# Mutating an antibody Fv against a myxococcal acetyltransferase

The target was [ribosomal protein bS18]-alanine N-acetyltransferase from Myxococcia.

Target sequence: MTHHDLPKVMDIQRVAFTNPWSFDMVQKELTQEWSTVLLVEEDGPGGVEVRGFSIFWLVTDEMHLLNVAIDHAHRRRGLGRLVIEASLEKARAHKCRIATLEVRRSNDAAIALYGSLGFRAVGMRPAYYTDNREDAVVMIKDF

Starting Fv, numbered sequentially along each chain: VH: QVQLVQSGAEVKKPGSSVKVSCKVSGGITSYYYFNWVRQAPGQGLEWMGRIKPSSGRTNYAQKFQGRVTITADESTSTAYMELSSLRSEDTAVYYCARQFLRWGFDIWGQGTMVTVSS VL: DIQMTQSPSSLSASVGDRVTITCQASQDIYYLVNWYQHKPGKAPNLLISDASNLQTGVPSRFSGSGSGTHFTFTISSLQPEDIATYYCQHNLFPPAWTFGQGTKLEIK

Co-folded model of the target and the binder:
Amino acid sequence: MTHHDLPKVMDIQRVAFTNPWSFDMVQKELTQEWSTVLLVEEDGPGGVEVRGFSIFWLVTDEMHLLNVAIDHAHRRRGLGRLVIEASLEKARAHKCRIATLEVRRSNDAAIALYGSLGFRAVGMRPAYYTDNREDAVVMIKDF
Amino acid sequence: QVQLVQSGAEVKKPGSSVKVSCKVSGGITSYYYFNWVRQAPGQGLEWMGRIKPSSGRTNYAQKFQGRVTITADESTSTAYMELSSLRSEDTAVYYCARQFLRWGFDIWGQGTMVTVSS
Amino acid sequence: DIQMTQSPSSLSASVGDRVTITCQASQDIYYLVNWYQHKPGKAPNLLISDASNLQTGVPSRFSGSGSGTHFTFTISSLQPEDIATYYCQHNLFPPAWTFGQGTKLEIK
Repeated sequence: MTHHDLPKVMDIQRVAFTNPWSFDMVQKELTQEWSTVLLVEEDGPGGVEVRGFSIFWLVTDEMHLLNVAIDHAHRRRGLGRLVIEASLEKARAHKCRIATLEVRRSNDAAIALYGSLGFRAVGMRPAYYTDNREDAVVMIKDF
Repeated sequence: QVQLVQSGAEVKKPGSSVKVSCKVSGGITSYYYFNWVRQAPGQGLEWMGRIKPSSGRTNYAQKFQGRVTITADESTSTAYMELSSLRSEDTAVYYCARQFLRWGFDIWGQGTMVTVSS
Repeated sequence: DIQMTQSPSSLSASVGDRVTITCQASQDIYYLVNWYQHKPGKAPNLLISDASNLQTGVPSRFSGSGSGTHFTFTISSLQPEDIATYYCQHNLFPPAWTFGQGTKLEIK
């Protein structure tokens, strides 16, 4: 991802989340050695189009999957699974031993998707999400 | 409920070593770090180092590099901190603390007073 | 190295007062700050993680906010049992190793 992709990423962020990351937060990820923003891109009539992204950290032997979103207009095409699998392959290449994430307790679909990718629930963060004080399920995958 | 229980208070001579233990009631898993933090009289909290027991990897504060050794024994669910070449300024309460992945230190041991006097 | 500077170093307030403590980081640490309460004779107690996430069992009068380099810890209505020293800690990788110097809170 480059700086030129930020507007498209922010558009997806604002639609996908009730409490989206700020422009400054996403911009800073581009400058951190341990941070990666992967894009889901497709060729279209007017050139390459961004359909989604992931944001993750690779730190020591751990991957922290922080943010994943797919453009609402392009959901249910397996793109979410695709970007998460690509992110996990980056972690594997980095010799990570575990991957971890937080997900809303109510988000049964995401929990099921992560489960199909080898994540398991290991804990809860009470009232983690500030918009509605929803708990987060903490999930871990061992490589 | 997870508890961290530390070994008892110690009085040591300058130049000697001390080894403090920290037993974890819930066992050791791949997603916890164990940190050591001390507080000298009248001073603030000072991070010394940590271990990830599943890998044996350690990180030490630069101030303690070369004097501190942090280890863990998964079979006994116990973490250890050894500080060598003790000086009077090493007199402090020493805490072990559990850290879930990248988050804060959520569970602390009761503290171990180490007094270094001649 | 990342330095954490707390203000004030000590504070005296009355029961029921709103108390505010700040923490300044020497570089951008995102939201990666924790707040601890430390009472004499007891182990430190984690109150807030990641700037604003209250730990289980922590009273709702405690709150935190901020990002980047400036962070705020607030007690909305001070209670007698809140007498303690409060510490901020950065948690930016790798590893978490710097506490602020502490803020001693006393009741007038």

All structures and effects on binding were predicted by computation, and none was measured in an experiment.

## 1. VH F100Y and W103R

The starting Fv served as the first template. Its VH Phe100 lay against target Val122 and Val138, and VH Trp103 against target Glu102, Arg125 and Val138. Mutating them to tyrosine and arginine was predicted to diminish binding greatly, and the template was kept. The variant could not be placed reliably on the target. Added polarity may have suited the valines poorly, but neither mutation was tested alone.

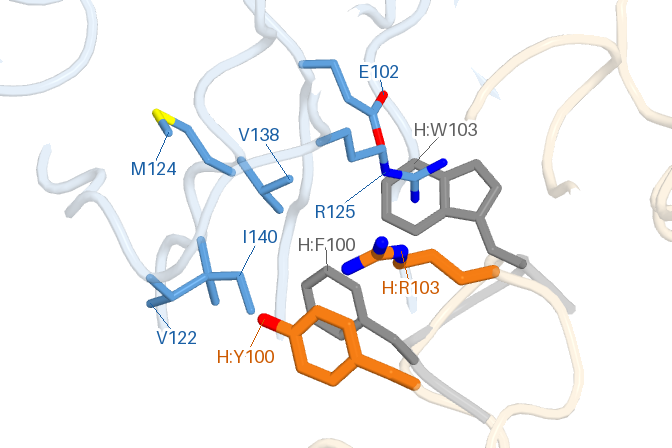
VH F100Y and W103R, with old side chains in gray, new ones in orange, and target residues including Glu102, Val122, Arg125 and Val138 in blue. Dashes in these pictures mark polar contacts in a single prediction; the text goes by what most predictions agree on, which may be fewer bonds.

## 2. VH S30G and R57K

VH Ser30 grazed target Ile98 and Asp142, while VH Arg57 rested on target Asp61. With glycine and lysine in their places, predicted binding was essentially unchanged, so the template stood. The glycine made no lasting contact, and the lysine only brushed target Thr60 and Asp61. VH Tyr31 left target Val122 but gained hydrogen bonds to target Arg120 and Asp142, so gains and losses may have balanced.

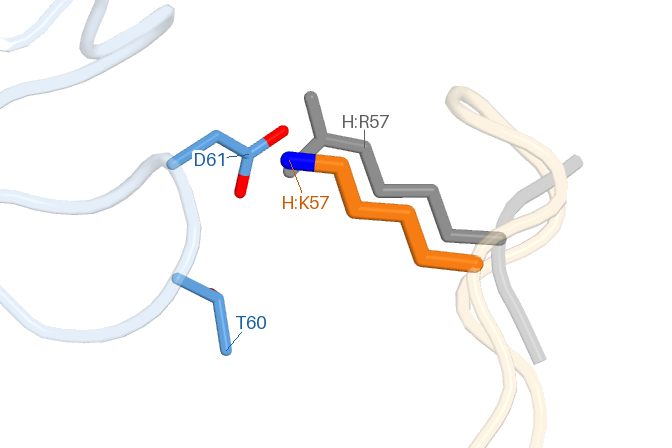
VH R57K beside target Thr60 and Asp61.

## 3. VL N53Y

VL Asn53, in CDR-L2, touched target Tyr128. Its mutation to tyrosine was predicted to boost binding, and this variant became the template. The tyrosine lay against both Arg125 and Tyr128 of the target and hydrogen-bonded to the backbone of target Pro126. Several VH contacts also appeared. The gain probably came from a ring broad enough to meet both side chains, combined with the reach to bond to the loop's backbone.

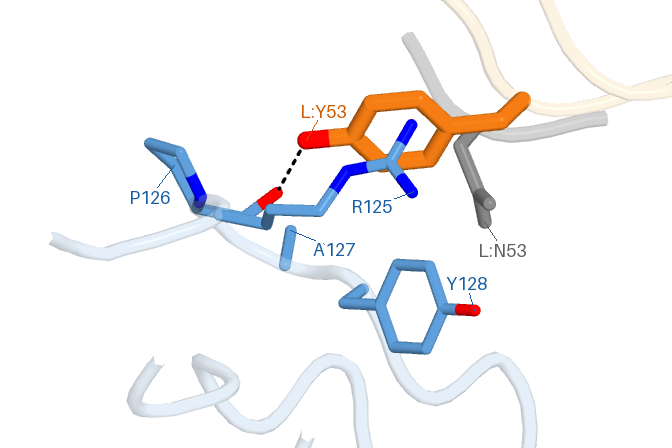
VL N53Y with target Arg125, Pro126, Ala127 and Tyr128.

## 4. VL Y30F and Y53Q

VL Tyr30, in CDR-L1, contacted target Lys28, Glu29, Gln32 and Trp57 and hydrogen-bonded to that glutamate. VL Tyr53 held target Arg125, Pro126 and Tyr128. Substituting phenylalanine and glutamine was predicted to diminish binding, and both were discarded. The phenylalanine kept its neighbours but, lacking a hydroxyl, lost the hydrogen bonding. The glutamine engaged only target Tyr128, touching it and bonding to its backbone. Either loss could have accounted for the decline.

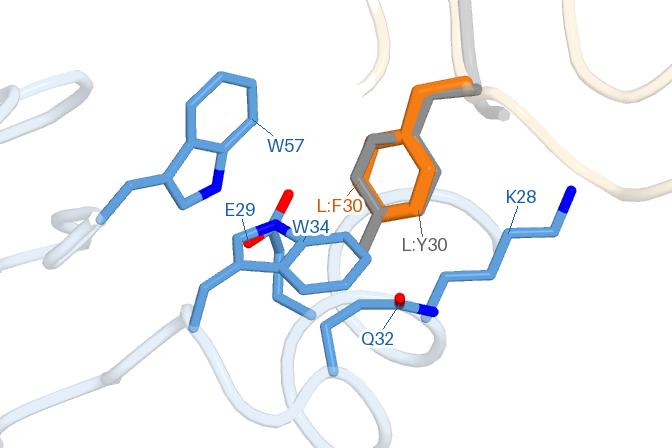
VL Y30F among target Lys28, Glu29, Gln32 and Trp57.

## 5. VH S54L and VL F93P

VH Ser54, in CDR-H2, had no consistent partner, whereas VL Phe93, in CDR-L3, sat on target Trp57 and Val59. Together, leucine and proline were predicted to boost binding, and both entered the template. The leucine still did not engage the target, and the proline covered the same nonpolar residues as its predecessor. VH Ser30 gained a hydrogen bond to target Asp142, but other VH contacts disappeared. The contacts offered no clear explanation for the gain.

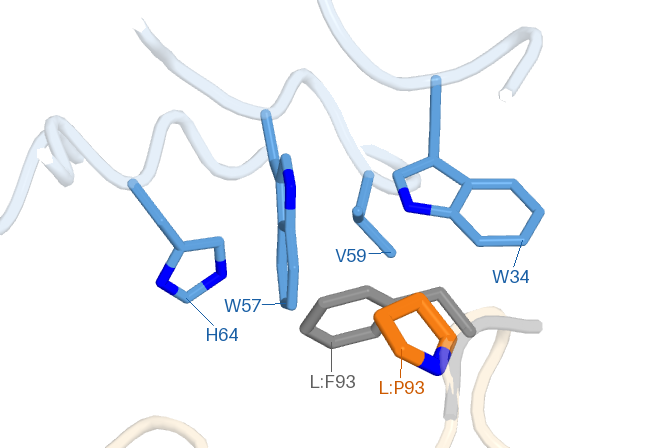
VL F93P near target Trp34, Trp57 and Val59.

## 6. VH Y31H

In CDR-H1, VH Tyr31 covered target Val122 and Ile140. Histidine at this position was predicted to diminish binding and was not retained. It reached the same residues, but the neighbouring VH Ser30 lost its hydrogen bond to target Asp142, while VH Arg102 gained a salt bridge to target Glu102. A smaller, more polar ring was probably a poorer match for this aliphatic patch.

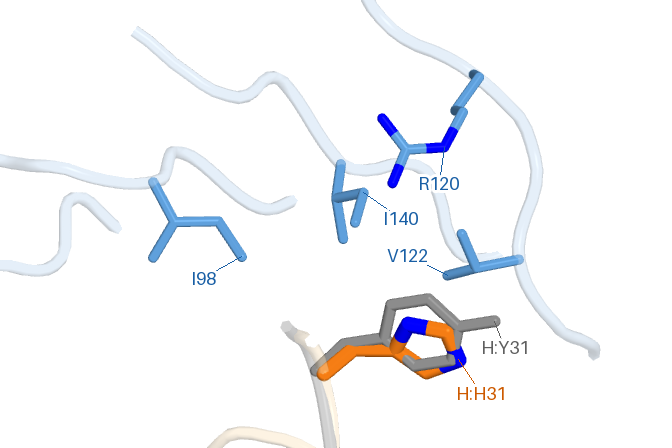
VH Y31H with target Ile98, Arg120, Val122 and Ile140.

## 7. VH R57H

VH Arg57, in CDR-H2, now formed a salt bridge with target Asp61 and lay alongside target Arg97. Mutation to histidine had no appreciable effect on predicted binding, and the template kept arginine. The histidine made no persistent contact with the target. The arginine may have contributed little overall because its attraction to the aspartate was offset by the positive charge nearby.

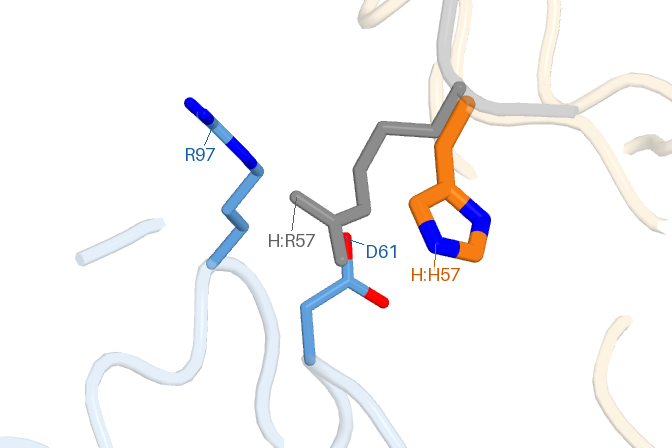
VH R57H beside target Asp61 and Arg97.

## 8. VH S30E and VL Y53Q

This variant placed glutamate at VH Ser30, which hydrogen-bonded to target Asp142, and glutamine at VL Tyr53, which contacted target Arg125, Pro126 and Tyr128. It was predicted to diminish binding and was set aside. The glutamate lost the bond, plausibly repelled by the aspartate, and merely skimmed target Arg97 and Ile98. The glutamine retained only target Tyr128. Its presence in variant 4 as well cast suspicion on it, although neither variant isolated its effect.

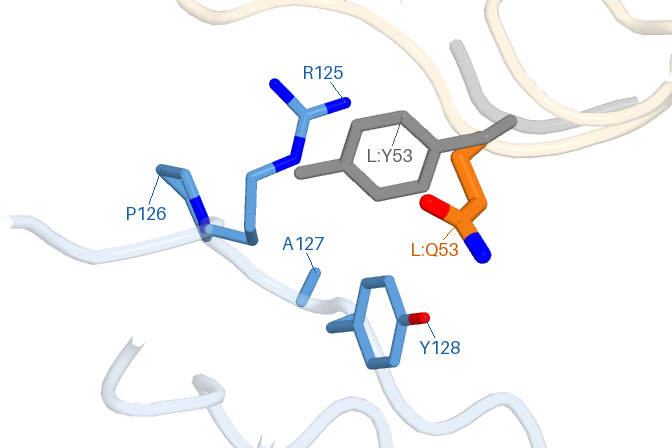
VL Y53Q with the target segment from Arg125 to Tyr128.

## 9. VH S30I

VH Ser30, the hydrogen-bond partner of target Asp142, was next mutated alone to isoleucine. This change was predicted to diminish binding, so serine stayed. The isoleucine made only glancing contact with the aspartate, and VH Phe100 parted from target Val122. A hydrocarbon side chain cannot donate a hydrogen bond to a carboxylate, and a new salt bridge from VL Asp50 to target Arg125 apparently did not compensate.

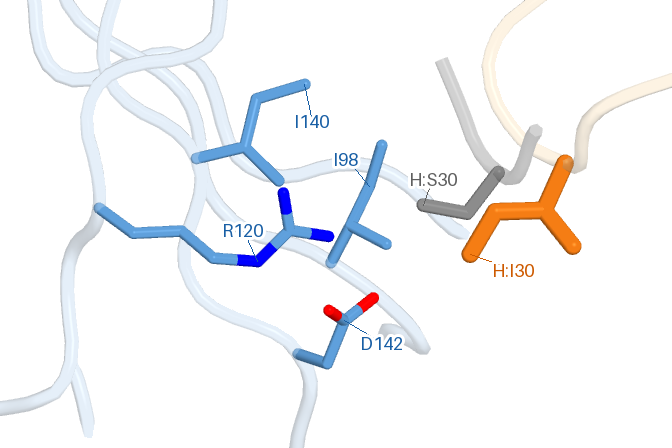
VH S30I near target Ile98, Arg120, Ile140 and Asp142.

## 10. VH R102G and VL D50Q

VH Arg102, in CDR-H3, leaned on target His64, while VL Asp50, in CDR-L2, had no stable contact in the template. Replacing them with glycine and glutamine was predicted to diminish binding sharply, and neither was adopted. No dependable model of the complex emerged. Glycine may have both emptied the space beside the histidine and loosened CDR-H3, but its effect could not be separated from the glutamine's.

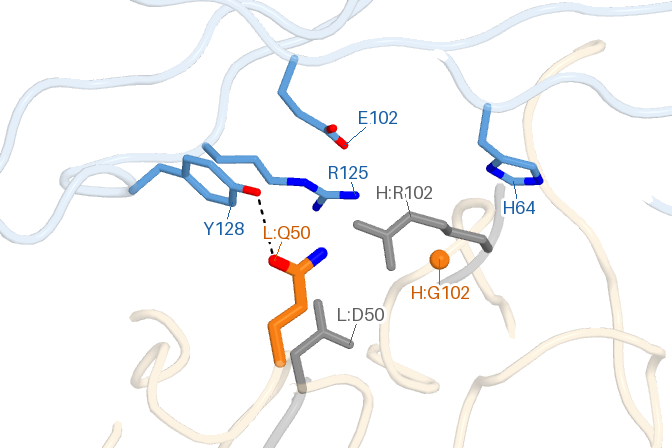
VH R102G and VL D50Q with target His64, Glu102, Arg125 and Tyr128.

## 11. VL Y30R and P94L

VL Tyr30 lay along target Lys28, Glu29 and Gln32, and VL Pro94 just reached target Val59. The variant carrying arginine and leucine was predicted to boost binding and became the template. The arginine preserved contact with target Lys28 and Gln32 and formed a salt bridge with target Glu29, while the leucine found no regular partner. Charge pairing was the likelier source of the gain, though an indirect effect of the leucine on CDR-L3 remained possible.

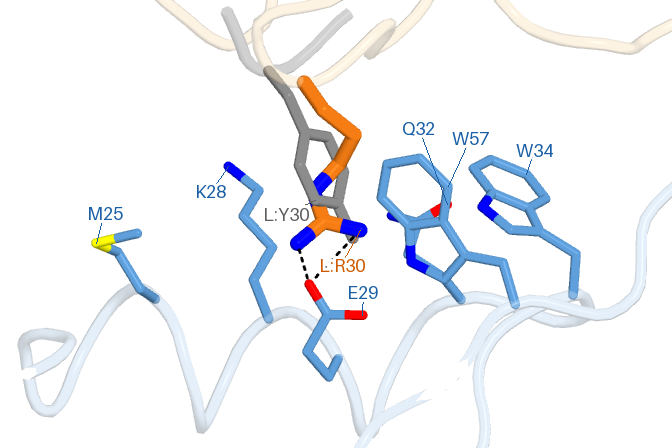
VL Y30R among target Met25, Lys28, Glu29 and Gln32.

## 12. VH R102L and VL L92Y

VH Arg102 still rested on target His64, and VL Leu92 lightly touched target Trp34. Leucine and tyrosine at these sites were predicted to diminish binding, leaving the template unaltered. The new leucine kept the histidine contact, and the tyrosine met target Trp34 and hydrogen-bonded to target Gln32. However, VH Trp103 lost contact with target Glu102. Removing a positive charge near that glutamate may have been costly, although the bulkier tyrosine could also have been responsible.

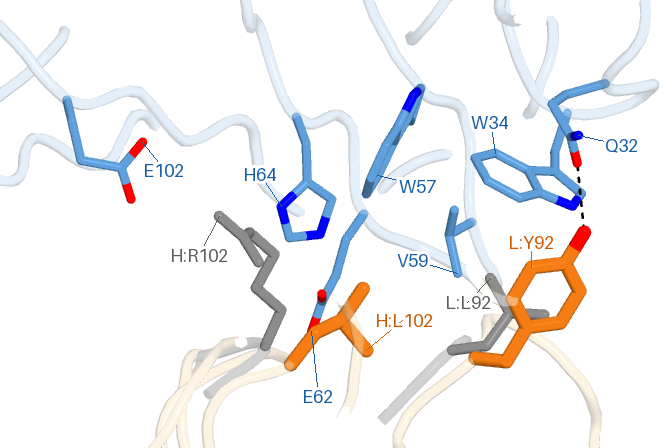
VH R102L and VL L92Y with target Gln32, Trp34, His64 and Glu102.

## 13. VH Y33W and VL P95T

VH Tyr33, in CDR-H1, touched and hydrogen-bonded to target Glu62, while VL Pro95 made no sustained contact. Mutating them to tryptophan and threonine was predicted to boost binding, and both were carried forward. The tryptophan kept the hydrogen bond and reached target Thr60; the threonine remained unengaged. VH Arg57 lost its salt bridge but drew away from target Arg97, and VH Arg102 met target Trp57. The indole plausibly helped by offering more surface while still donating a hydrogen bond, but the mutations were not tested separately.

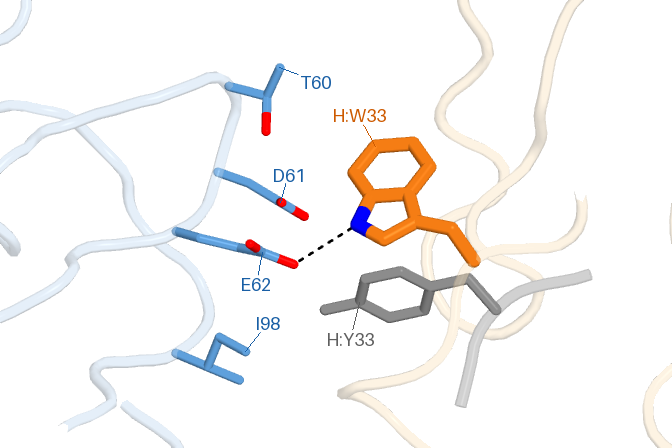
VH Y33W beside target Thr60, Asp61, Glu62 and Ile98.

## 14. VH S30I

In the updated template, VH Ser30 still hydrogen-bonded to target Asp142. Here isoleucine was predicted to diminish binding severely, and it was rejected. It settled against target Arg97 and Ile98. VH Tyr31 bonded to target Arg120 and Asp142, but both it and VH Phe100 left target Val122. The branched side chain probably disturbed its neighbours as well as removing the serine's bond. Glycine had been tolerated in variant 2, but it added no bulk, and that bond had not yet formed.

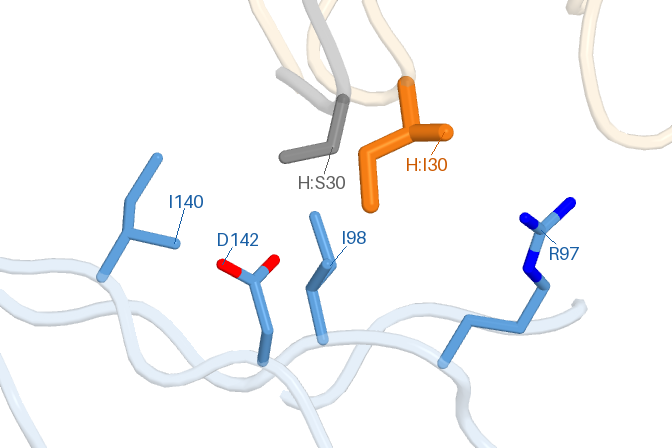
VH S30I with target Arg97, Ile98, Ile140 and Asp142.

## 15. VH R102W and VL Y53W

VH Arg102 now contacted target Trp57, hydrogen-bonded to target His64 and formed a salt bridge with target Glu102. VL Tyr53 still spanned target Arg125, Pro126 and Tyr128. Tryptophan at both positions was predicted to diminish binding greatly, and the template stood. VH Trp102 only rested on the histidine, VL Trp53 lost target Tyr128, and contacts elsewhere fell away. The lost charge pairing and the bulk of the indoles may each have contributed.

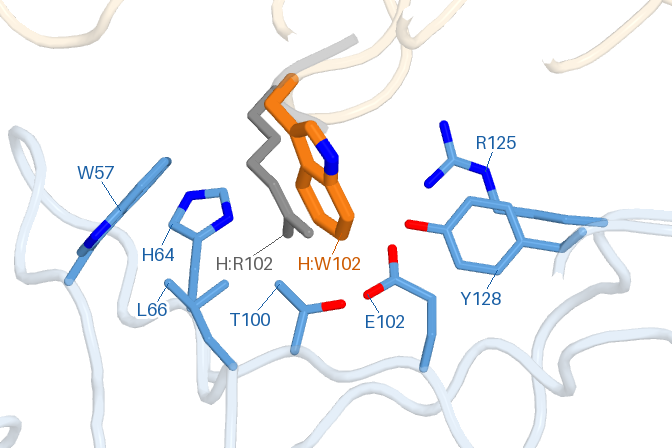
VH R102W among target Trp57, His64, Leu66 and Glu102.

## 16. VH S55T

VH Ser55, in CDR-H2, lay against target Arg97. Threonine left predicted binding about where it was, and serine was kept. The same contact persisted, suggesting that the extra methyl group was accommodated without adding anything useful.

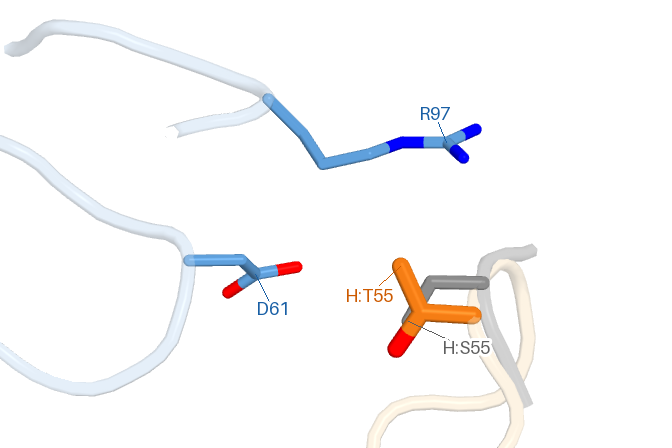
VH S55T beside target Asp61 and Arg97.

## The final design and what the target favored

The best design was variant 13: VH: QVQLVQSGAEVKKPGSSVKVSCKVSGGITSYYWFNWVRQAPGQGLEWMGRIKPLSGRTNYAQKFQGRVTITADESTSTAYMELSSLRSEDTAVYYCARQFLRWGFDIWGQGTMVTVSS VL: DIQMTQSPSSLSASVGDRVTITCQASQDIRYLVNWYQHKPGKAPNLLISDASYLQTGVPSRFSGSGSGTHFTFTISSLQPEDIATYYCQHNLPLTAWTFGQGTKLEIK

It carried VH Y33W and S54L with VL Y30R, N53Y, F93P, P94L and P95T. Together these mutations were predicted to boost binding greatly over the starting Fv, and the interface was modelled with confidence. In this final model, VL Leu94 also contacted target Glu33 and Trp34.

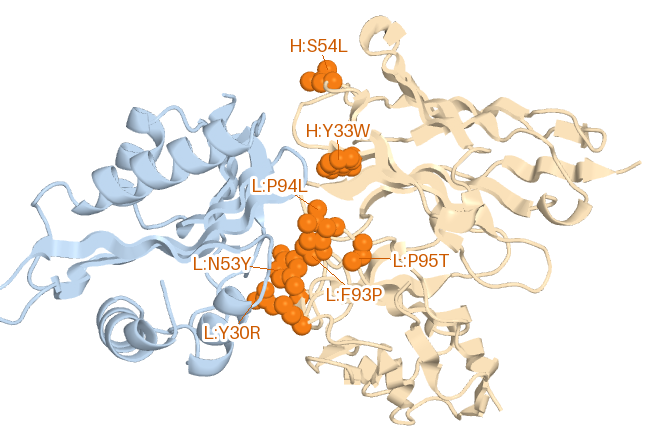
The whole final complex, with the target in pale blue, the Fv in pale orange and side chains that differ from the start as orange spheres.

In CDR-H3, the predictions favored keeping aromatic VH Phe100 on target Val122 and Val138, VH Trp103 on target Glu102 and Arg125, and positively charged VH Arg102 beside target His64 and Glu102. In CDR-H1, they favored a small hydrogen-bond donor, VH Ser30, facing target Asp142, and VH Tyr31 over target Val122 and Ile140. An aromatic donor, VH Trp33, suited target Glu62.

In VL, the clearest predicted preference was for Tyr53, lying across the target segment from Arg125 to Tyr128. Paired mutations also supported a positive VL Arg30 opposite target Glu29 and a compact, nonpolar VL Pro93 on target Trp57 and Val59. By contrast, VH positions 55 and 57 were indifferent to the substitutions tried.

The predictions argued most directly against isoleucine at VH 30 and histidine at VH 31. With less certainty, because the mutations came in pairs, they disfavored glutamate at VH 30, added polarity at VH 100 and 103, removal of VH Arg102, and glutamine or tryptophan at VL 53.